# Side-chain replacements in a nanobody designed against a FeoA-like protein

The target is a ferrous iron transporter FeoA-like domain-containing protein from unclassified Candidatus Omnitrophota.

Target sequence: MVVSLADMKTGEVGVVTDIQGGSGAARKIQNIGITVGKKIKKTGAHFRRGPQTLSVDNFNVAIGFGMASKILVEVKR

Starting nanobody, numbered sequentially along the chain: EVQLVESGGGLVQAGGSLRLSCAASGFGFSRLETYWYRQAPGKEREWVAAIDLDGRIGYADSVKGRFTISRDNSKNTVYLQMNSLKPEDTAVYYCNVIYWLDEDFGLSYWGQGTQVTVSS

In silico complex, binder last:
């Protein structure tokens, strides 16, 4: 099942399948280590479309809701 | 090195109160976004309360009216006042601090957690 990073449940692990948006957005996402094929874990989400937090390669990062909606992740449900 | 220290947890009877603190060091006087989460045994970590860069405050429905978040910018410390505690509030409470690098991306820091146990 493919969902956006914004729609991942806290604690859920998945593999990045696509990064959408323009070349600038994709470059920013890739520069922090989020690339197609990367395994990520959703660590938190704010209820008001706030920051989406995740772990990638033991790195803890936060991504704004809009950018998180552009990152597609395959999860097991 | 950046450190977050949660404190104020403990054992309390139902109906009681606790005040949690999240003290941030290594950030200087930066305005920080702070989120409180909690995790009970066998459950997923869940969001509880937040205060953002602009001072906007939010609460999960399960704690509205009982918990109050506040911030002392001079000490880079965020507090969670927890009143009318219930056994269901029993959990390890974590603070999560976000240091934004730009409008889209930030570094996320988690404390080690403080145990809150509410007995009936």
């Amino acid at each position: 099942m493919v969902v956006s990073l914004a729609d991942m449940k806290t604690g859920e692990v998945g593999v990045v399948t696509d990064i959408q948006g323009g070349s600038g957005a994709a470059r920013k996402i890739q520069n922090i280590g989020i690339t197609v094929g990367k395994k990520i874990k959703k660590t938190g989400a704010h209820f008001r479309r706030g920051p989406q937090t995740l772990s990638v390669d033991n790195f803890n990062v936060a991504i704004g809701f809009g950018m998180a909606s552009k990152i597609l992740v395959e999860v097991k449900r | 090195e950046v450190q977050l220290v949660e404190s104020g947890g403990g054992l309390v009877q139902a109906g009681g109160s606790l005040r949690l603190s999240c003290a941030a060091s290594g950030f200087g006087f930066s305005r920080l976004e702070t989120y409180w989460y909690r995790q009970a045994p066998g459950k997923e970590r869940e969001w509880v309360a937040a205060i953002d860069l602009d001072g906007r405050i939010g609460y999960a429905d399960s704690v509205k009216g009982r918990f109050t978040i506040s911030r002392d910018n001079s000490k880079n410390t965020v507090y969670l006042q927890m009143n009318s505690l219930k056994p269901e509030d029993t959990a390890v409470y974590y603070c999560n601090v976000i240091y934004w690098l730009d409008e889209d991306f930030g570094l996320s820091y988690w404390g080690q957690g403080t145990q809150v146990t509410v007995s009936s």

All structures and binding outcomes described here are computational predictions, and none has been measured.

## D52→Q and I98→F

With D52→Q in CDR2 and I98→F in CDR3, the variant ranks far worse than the starting design. Binder I98 originally rests against target P51 and A62, while D52 has no stable contact. The variant cannot be placed reliably on the target. An aromatic ring may be too bulky at position 98, although the paired replacements leave the cause uncertain.

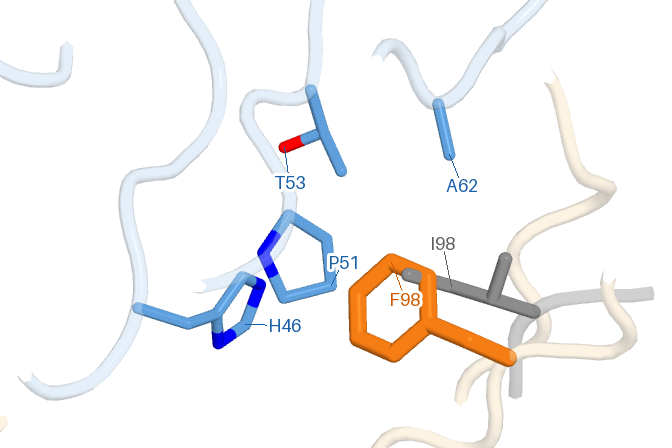
I98→F near target H46, P51, T53 and A62, with the old side chain in gray, the new one in orange and target residues in blue. Dashes in these pictures mark polar contacts in a single prediction; the discussion ignores those that don't recur across predictions.

## I57→R and S108→R

Introducing I57→R and S108→R makes the design rank far worse, and its binding geometry becomes uncertain. Binder I57 has no lasting contact to lose. S108, however, lies against target T53, N60 and V61 and forms a backbone hydrogen bond with N60, a pairing that a long, charged arginine could disturb.

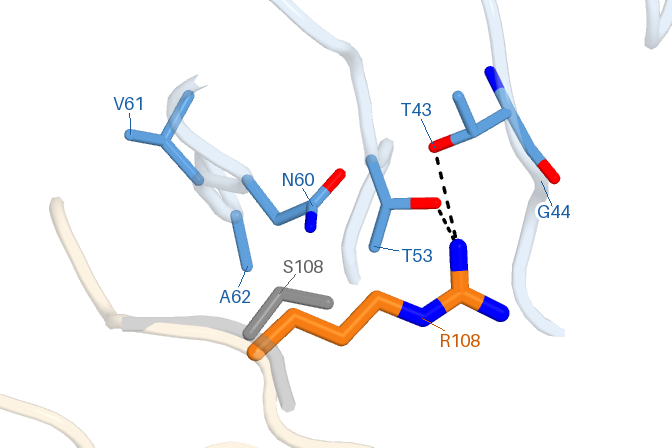
S108→R beside target T53, N60 and V61.

## G58→A and S108→F

The G58→A and S108→F variant ranks about the same as the starting design, which is retained. Binder residue 58 only grazes target F47 in either form. F108 keeps the serine's contacts, including the backbone bond to target N60, so bulk alone seems tolerable there. Elsewhere, binder Y37 shifts its hydrogen bond from target A45 to H46.

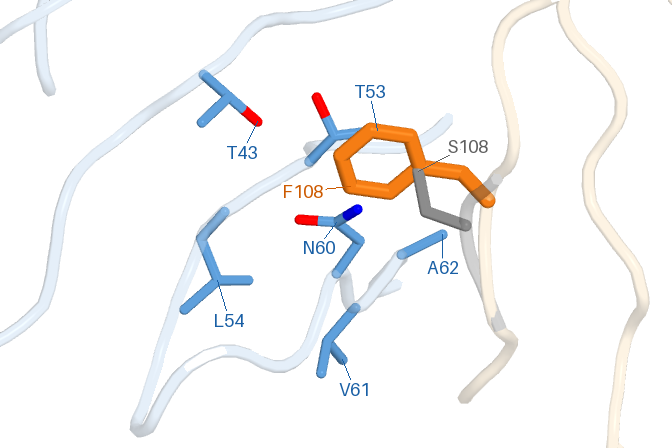
S108→F with target T53, L54, N60 and V61.

## E33→D and F105→I

Together, E33→D and F105→I rank better, giving a new best design so far. Binder residue 33 remains at the margin of target P51. F105 contacts target K28, I29, I32, I63 and M67, whereas I105 retains only I32 and M67. The smaller, branched side chain may fit these hydrophobic helix residues more comfortably, but the contacts alone do not explain the gain or assign it to either replacement.

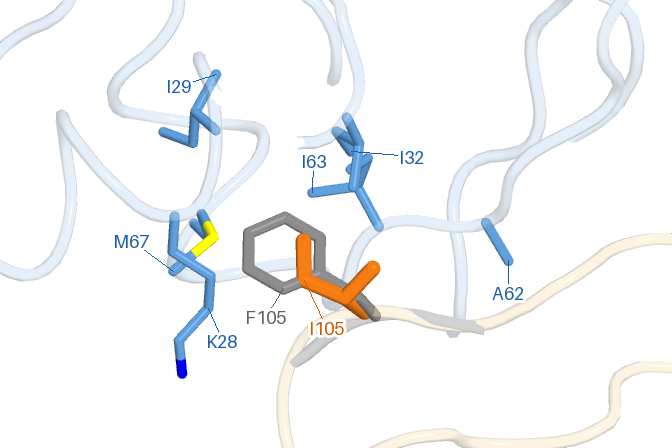
F105→I among target K28, I29, I32, I63 and M67.

## D102→E and G106→S

Combining D102→E with G106→S yields a variant that ranks far worse than the best design so far. Beforehand, binder D102 forms a salt bridge with target K28, and G106 shares a backbone hydrogen bond with target A62. Afterwards, no dependable complex is predicted. Glycine permits close approaches and unusual backbone angles, so even serine may obstruct this pairing, though the longer acid could also contribute.

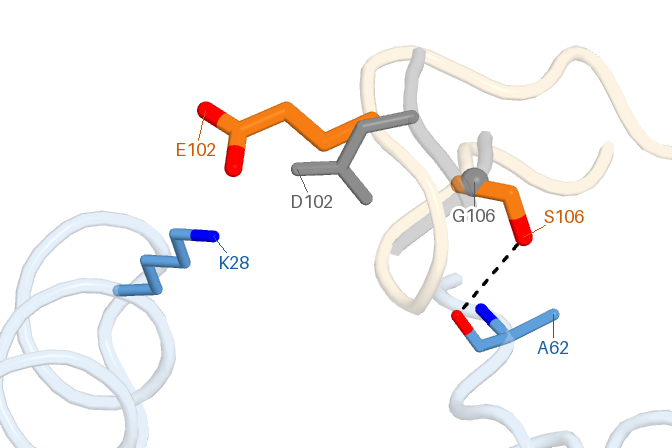
G106→S and D102→E with target A62 and K28.

## D102→N and D104→F

The D102→N and D104→F variant ranks worse. Both binder aspartates form salt bridges with target K28, which the neutral replacements cannot maintain. F104 keeps the backbone bond to target G64 but lies against A25 instead of M67, and binder I105 also loses M67. Lost charge pairing and altered packing are both plausible causes.

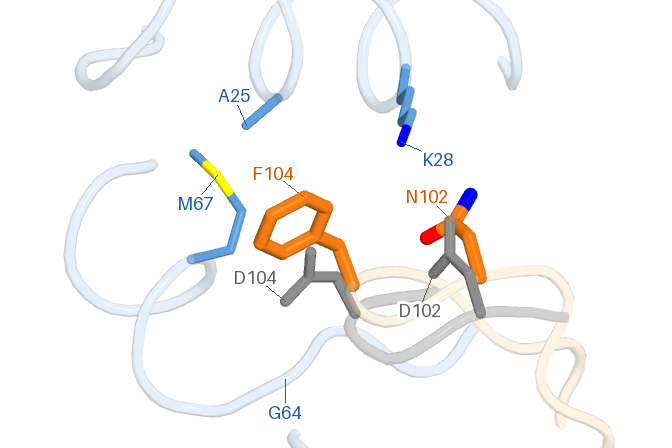
D104→F and D102→N near target A25, K28, G64 and M67.

## N96→S and S108→A

N96→S with S108→A leaves the ranking essentially unchanged, and neither is kept. Binder residue 96 gives up a marginal contact with target T53. A108 touches T53 while preserving the contacts with target N60 and V61, including the backbone bond. The serine hydroxyl therefore appears dispensable.

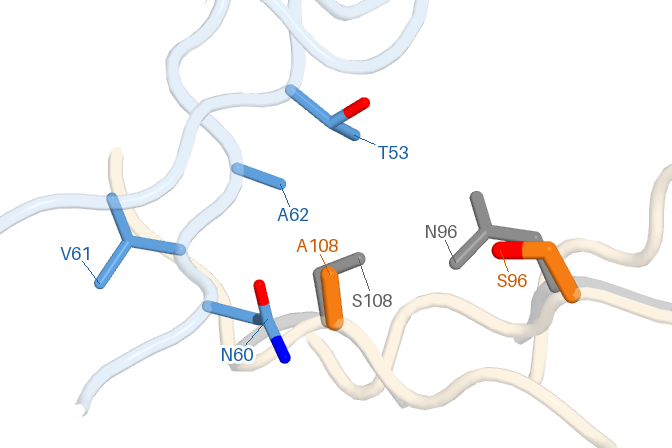
S108→A and N96→S beside target T53, N60 and V61.

## I105→V and G106→Y

With I105→V and G106→Y, the design ranks far worse and has no reliable placement. In the best design so far, binder I105 meets target I32 and M67, and G106 bonds to the backbone of target A62. Valine shortens the hydrophobic reach, but the likelier difficulty is fitting a tyrosine ring where the backbones approach closely.

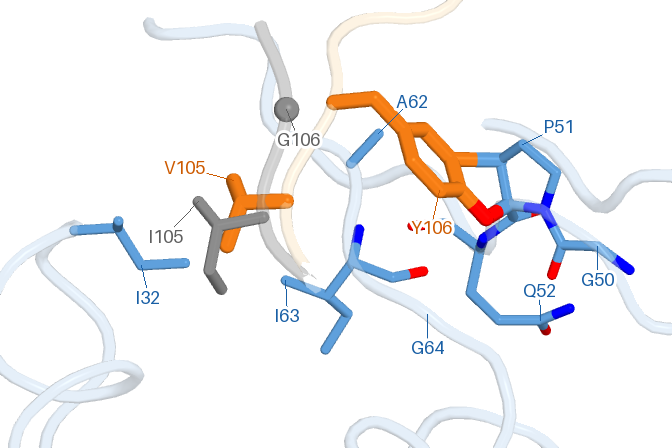
G106→Y and I105→V amid target I32, P51, A62 and I63.

## D102→E and S108→R

Pairing D102→E with S108→R ranks far worse. The predicted complex is too uncertain to show whether the salt bridge to target K28 or the backbone bond to target N60 survives. Each replacement has already appeared in a much poorer variant, which casts suspicion on both without isolating either.

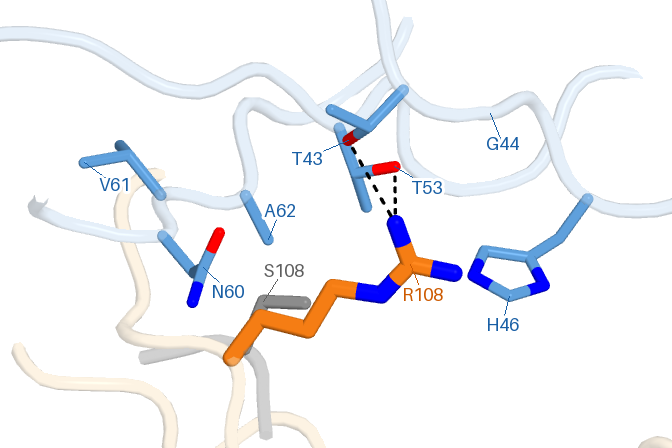
S108→R with target T43, T53, N60 and V61.

## F29→I and T34→S

The CDR1 replacements F29→I and T34→S rank better and are carried forward. Neither binder position makes a stable contact with the target before or after, so the contacts offer no explanation. An effect on the shape or internal packing of the nanobody is possible.

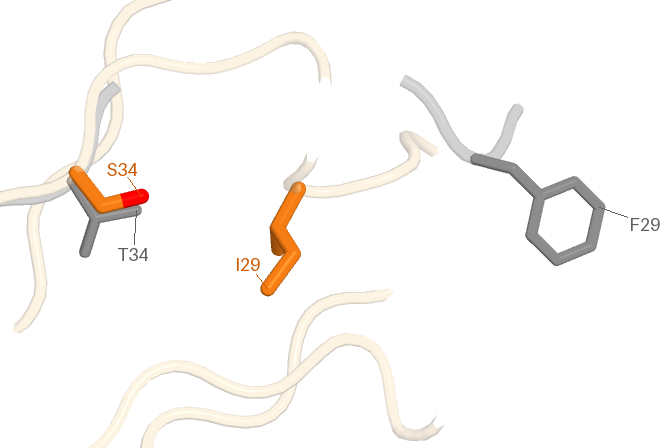
F29→I and T34→S, with the old binder superimposed on the new pose and no target residue near enough to draw.

## G28→P and G58→D

Adding G28→P and G58→D produces a variant that ranks better and becomes the best design so far. Binder G58 has no persistent partner, whereas D58 forms a salt bridge with R48 in a target loop. This charge pairing is a plausible source of the gain. Binder P28 makes no stable target contact, but it could contribute by stiffening CDR1.

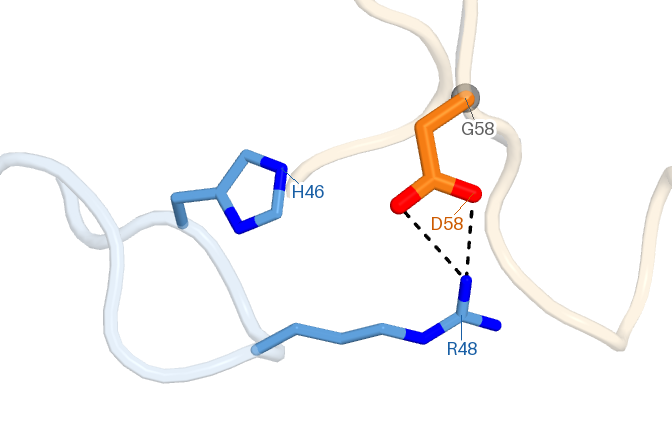
G58→D near target H46 and R48.

## S34→T and I98→V

The variant carrying S34→T and I98→V ranks worse. Binder I98 spans target P51 and A62, but the shorter valine reaches only A62, suggesting that isoleucine fills this space more fully. Restoring threonine at position 34 changes no direct contact, although it may undo part of the earlier CDR1 gain.

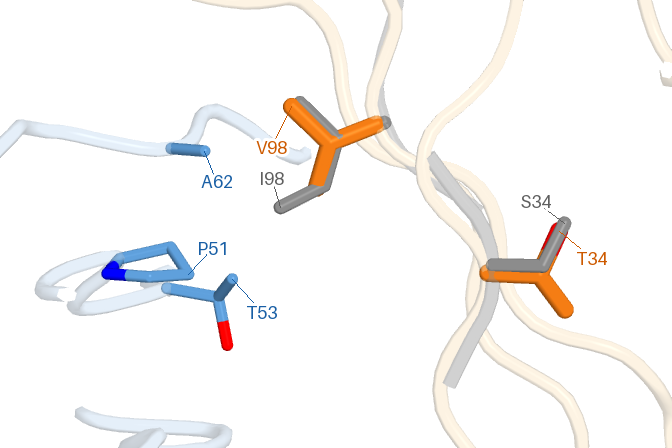
I98→V and S34→T with target P51, T53 and A62.

## D58→N and G106→D

After D58→N and G106→D, the design ranks far worse, with no trustworthy arrangement of the complex. Asparagine lacks the charge that pairs binder D58 with target R48. Aspartate at 106 adds bulk and charge where glycine bonds to target A62, and the outcome echoes the other variants that lose this glycine.

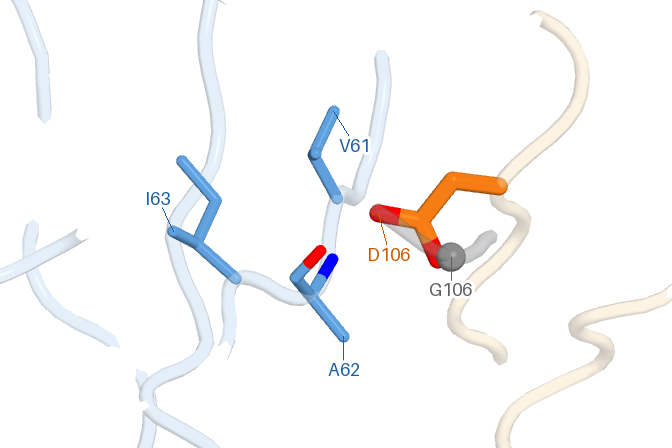
G106→D near target V61, A62 and I63, with the variant superimposed on the earlier design's pose.

## D58→G and S108→D

The combination of D58→G and S108→D ranks far worse. The salt bridge from binder residue 58 to target R48 disappears, as do framework contacts from binder Y37, E44 and R45 to target G44, K9 and T43, respectively. D108 keeps the backbone bond to target N60, but placing a charge against T53 and V61 may carry its own cost.

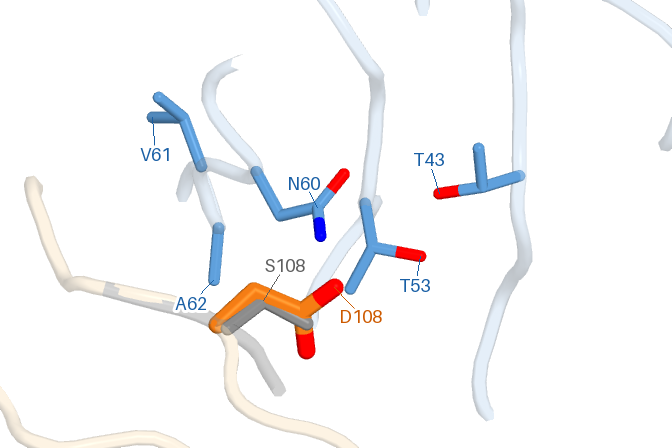
S108→D beside target T43, T53, N60 and V61.

## D104→L and S108→N

With D104→L and S108→N, the variant ranks worse. Binder N108 preserves the serine's contacts. L104 keeps its backbone bond to target G64 but loses the K28 salt bridge and trades M67 for A25, while binder I105 moves from target M67 to I29. Phenylalanine at 104 gives the same pattern, suggesting that aspartate helps position this part of CDR3.

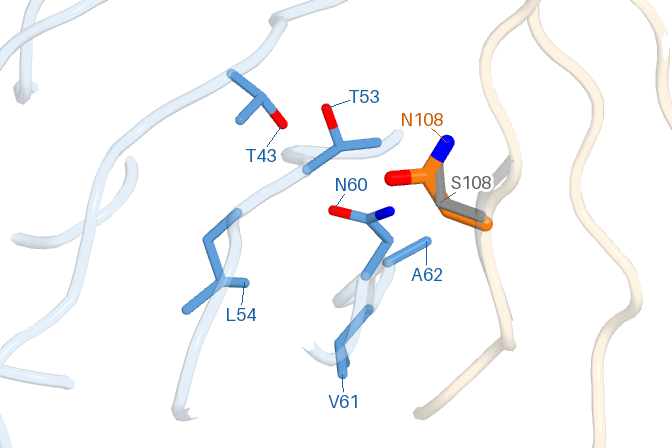
S108→N near target T53, L54, N60 and V61.

## D52→T and Y99→R

The D52→T and Y99→R variant ranks about level with the best design so far and is not adopted. Neither binder position engages the target consistently in either form, which may explain why such different side chains are tolerated. This also points toward I98→F as the likelier problem in the first variant.

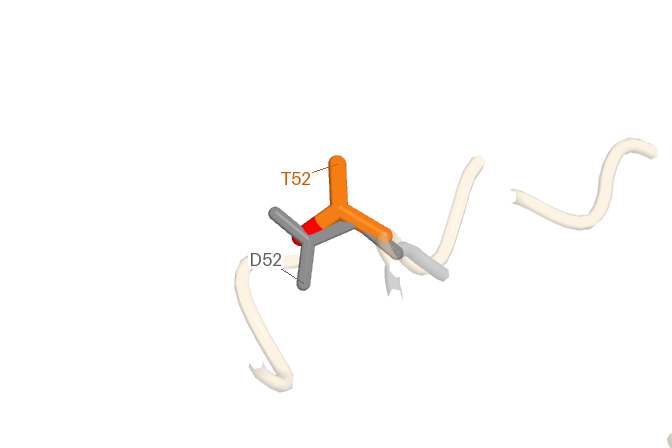
D52→T, with no target residue close enough to show.

## Y35→W and N96→L

Making the replacements Y35→W and N96→L leaves the design ranking far worse. Binder W35 keeps the tyrosine's contact with target H46 and adds P51, while residue 96 still only brushes target T53. Binder R45 loses its hydrogen bond to target T43, and S108 exchanges packing against target V61 for a hydrogen bond. These modest shifts do not readily explain so large a decline, though crowding is one possibility.

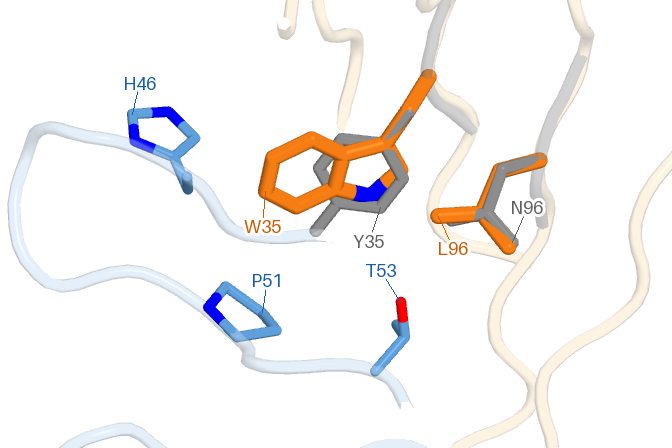
Y35→W and N96→L with target H46, P51 and T53.

## D54→E and D102→N

The ranking stays about the same with D54→E and D102→N, so the best design so far stands. Binder residue 54 has no stable contact in either form, and N102 loses the salt bridge to target K28. That bridge thus seems expendable while binder D104 remains, implicating D104→F in the earlier decline with D102→N.

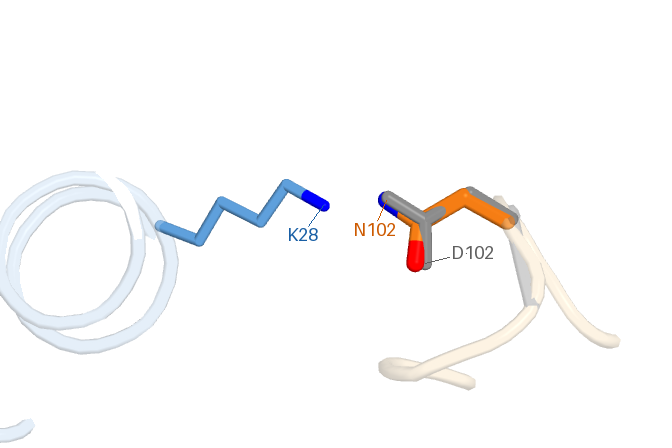
D102→N beside target K28.

## D104→E and G106→L

The variant with D104→E and G106→L ranks far worse and cannot be positioned with confidence. Glutamate preserves the charge that binder D104 offers target K28, although with a longer reach. Leucine adds a large side chain where G106 pairs with target A62, making it the more probable cause.

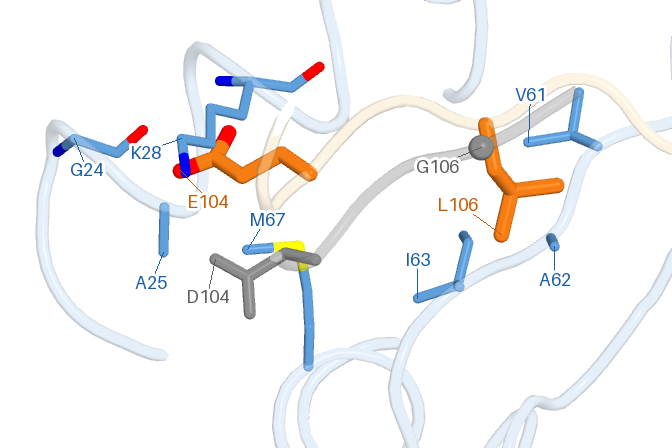
D104→E and G106→L near target K28, A62 and M67, with the variant overlaid on the earlier design's pose.

## The design with G28→P, F29→I, E33→D, T34→S, G58→D and F105→I

The best design overall carries these six replacements. It ranks far better than the starting nanobody, and its interface is predicted with confidence.

Final sequence: EVQLVESGGGLVQAGGSLRLSCAASGFPISRLDSYWYRQAPGKEREWVAAIDLDGRIDYADSVKGRFTISRDNSKNTVYLQMNSLKPEDTAVYYCNVIYWLDEDIGLSYWGQGTQVTVSS

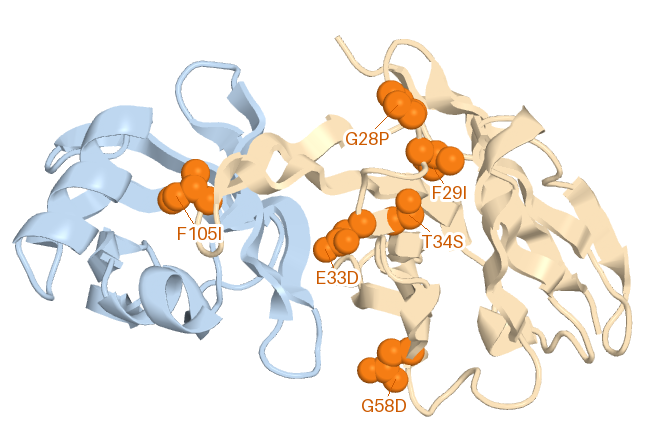
The whole final complex, with the target in pale blue, the binder in pale orange and side chains that differ from the start as orange spheres.

## What the predictions favor against this target

The predictions favor a CDR3 that lies close along the target's strand and adjoining loop, with backbone hydrogen bonds from binder S108, G106 and D104 to target N60, A62 and G64, respectively. Glycine appears especially important at 106, since every variant replacing it ranks far worse, albeit always alongside another change. Position 108 accommodates serine, alanine or phenylalanine, whereas variants with a charge there fare much worse.

Around this backbone pairing, the favored binder has isoleucine at 98 to span target P51 and A62, and isoleucine at 105 against target I32 and M67. Aspartates at binder positions 104 and 58 complement target K28 and R48, while 102 tolerates asparagine. Binder Y35 lies against target H46. Binder Y37, W47, W100 and W110 add further aromatic contacts, and D61 also pairs with target R48, but alternatives at those positions are untested. The CDR1 replacements accompany gains without an evident role in contact.

For predicted binding, the changes to avoid are any side chain at 106, a charge at 108, a hydrophobic residue at 104 and loss of the acid at 58. With less certainty, the predictions also disfavor resizing binder I98, lengthening D102 to glutamate and enlarging positions 35 and 96 together.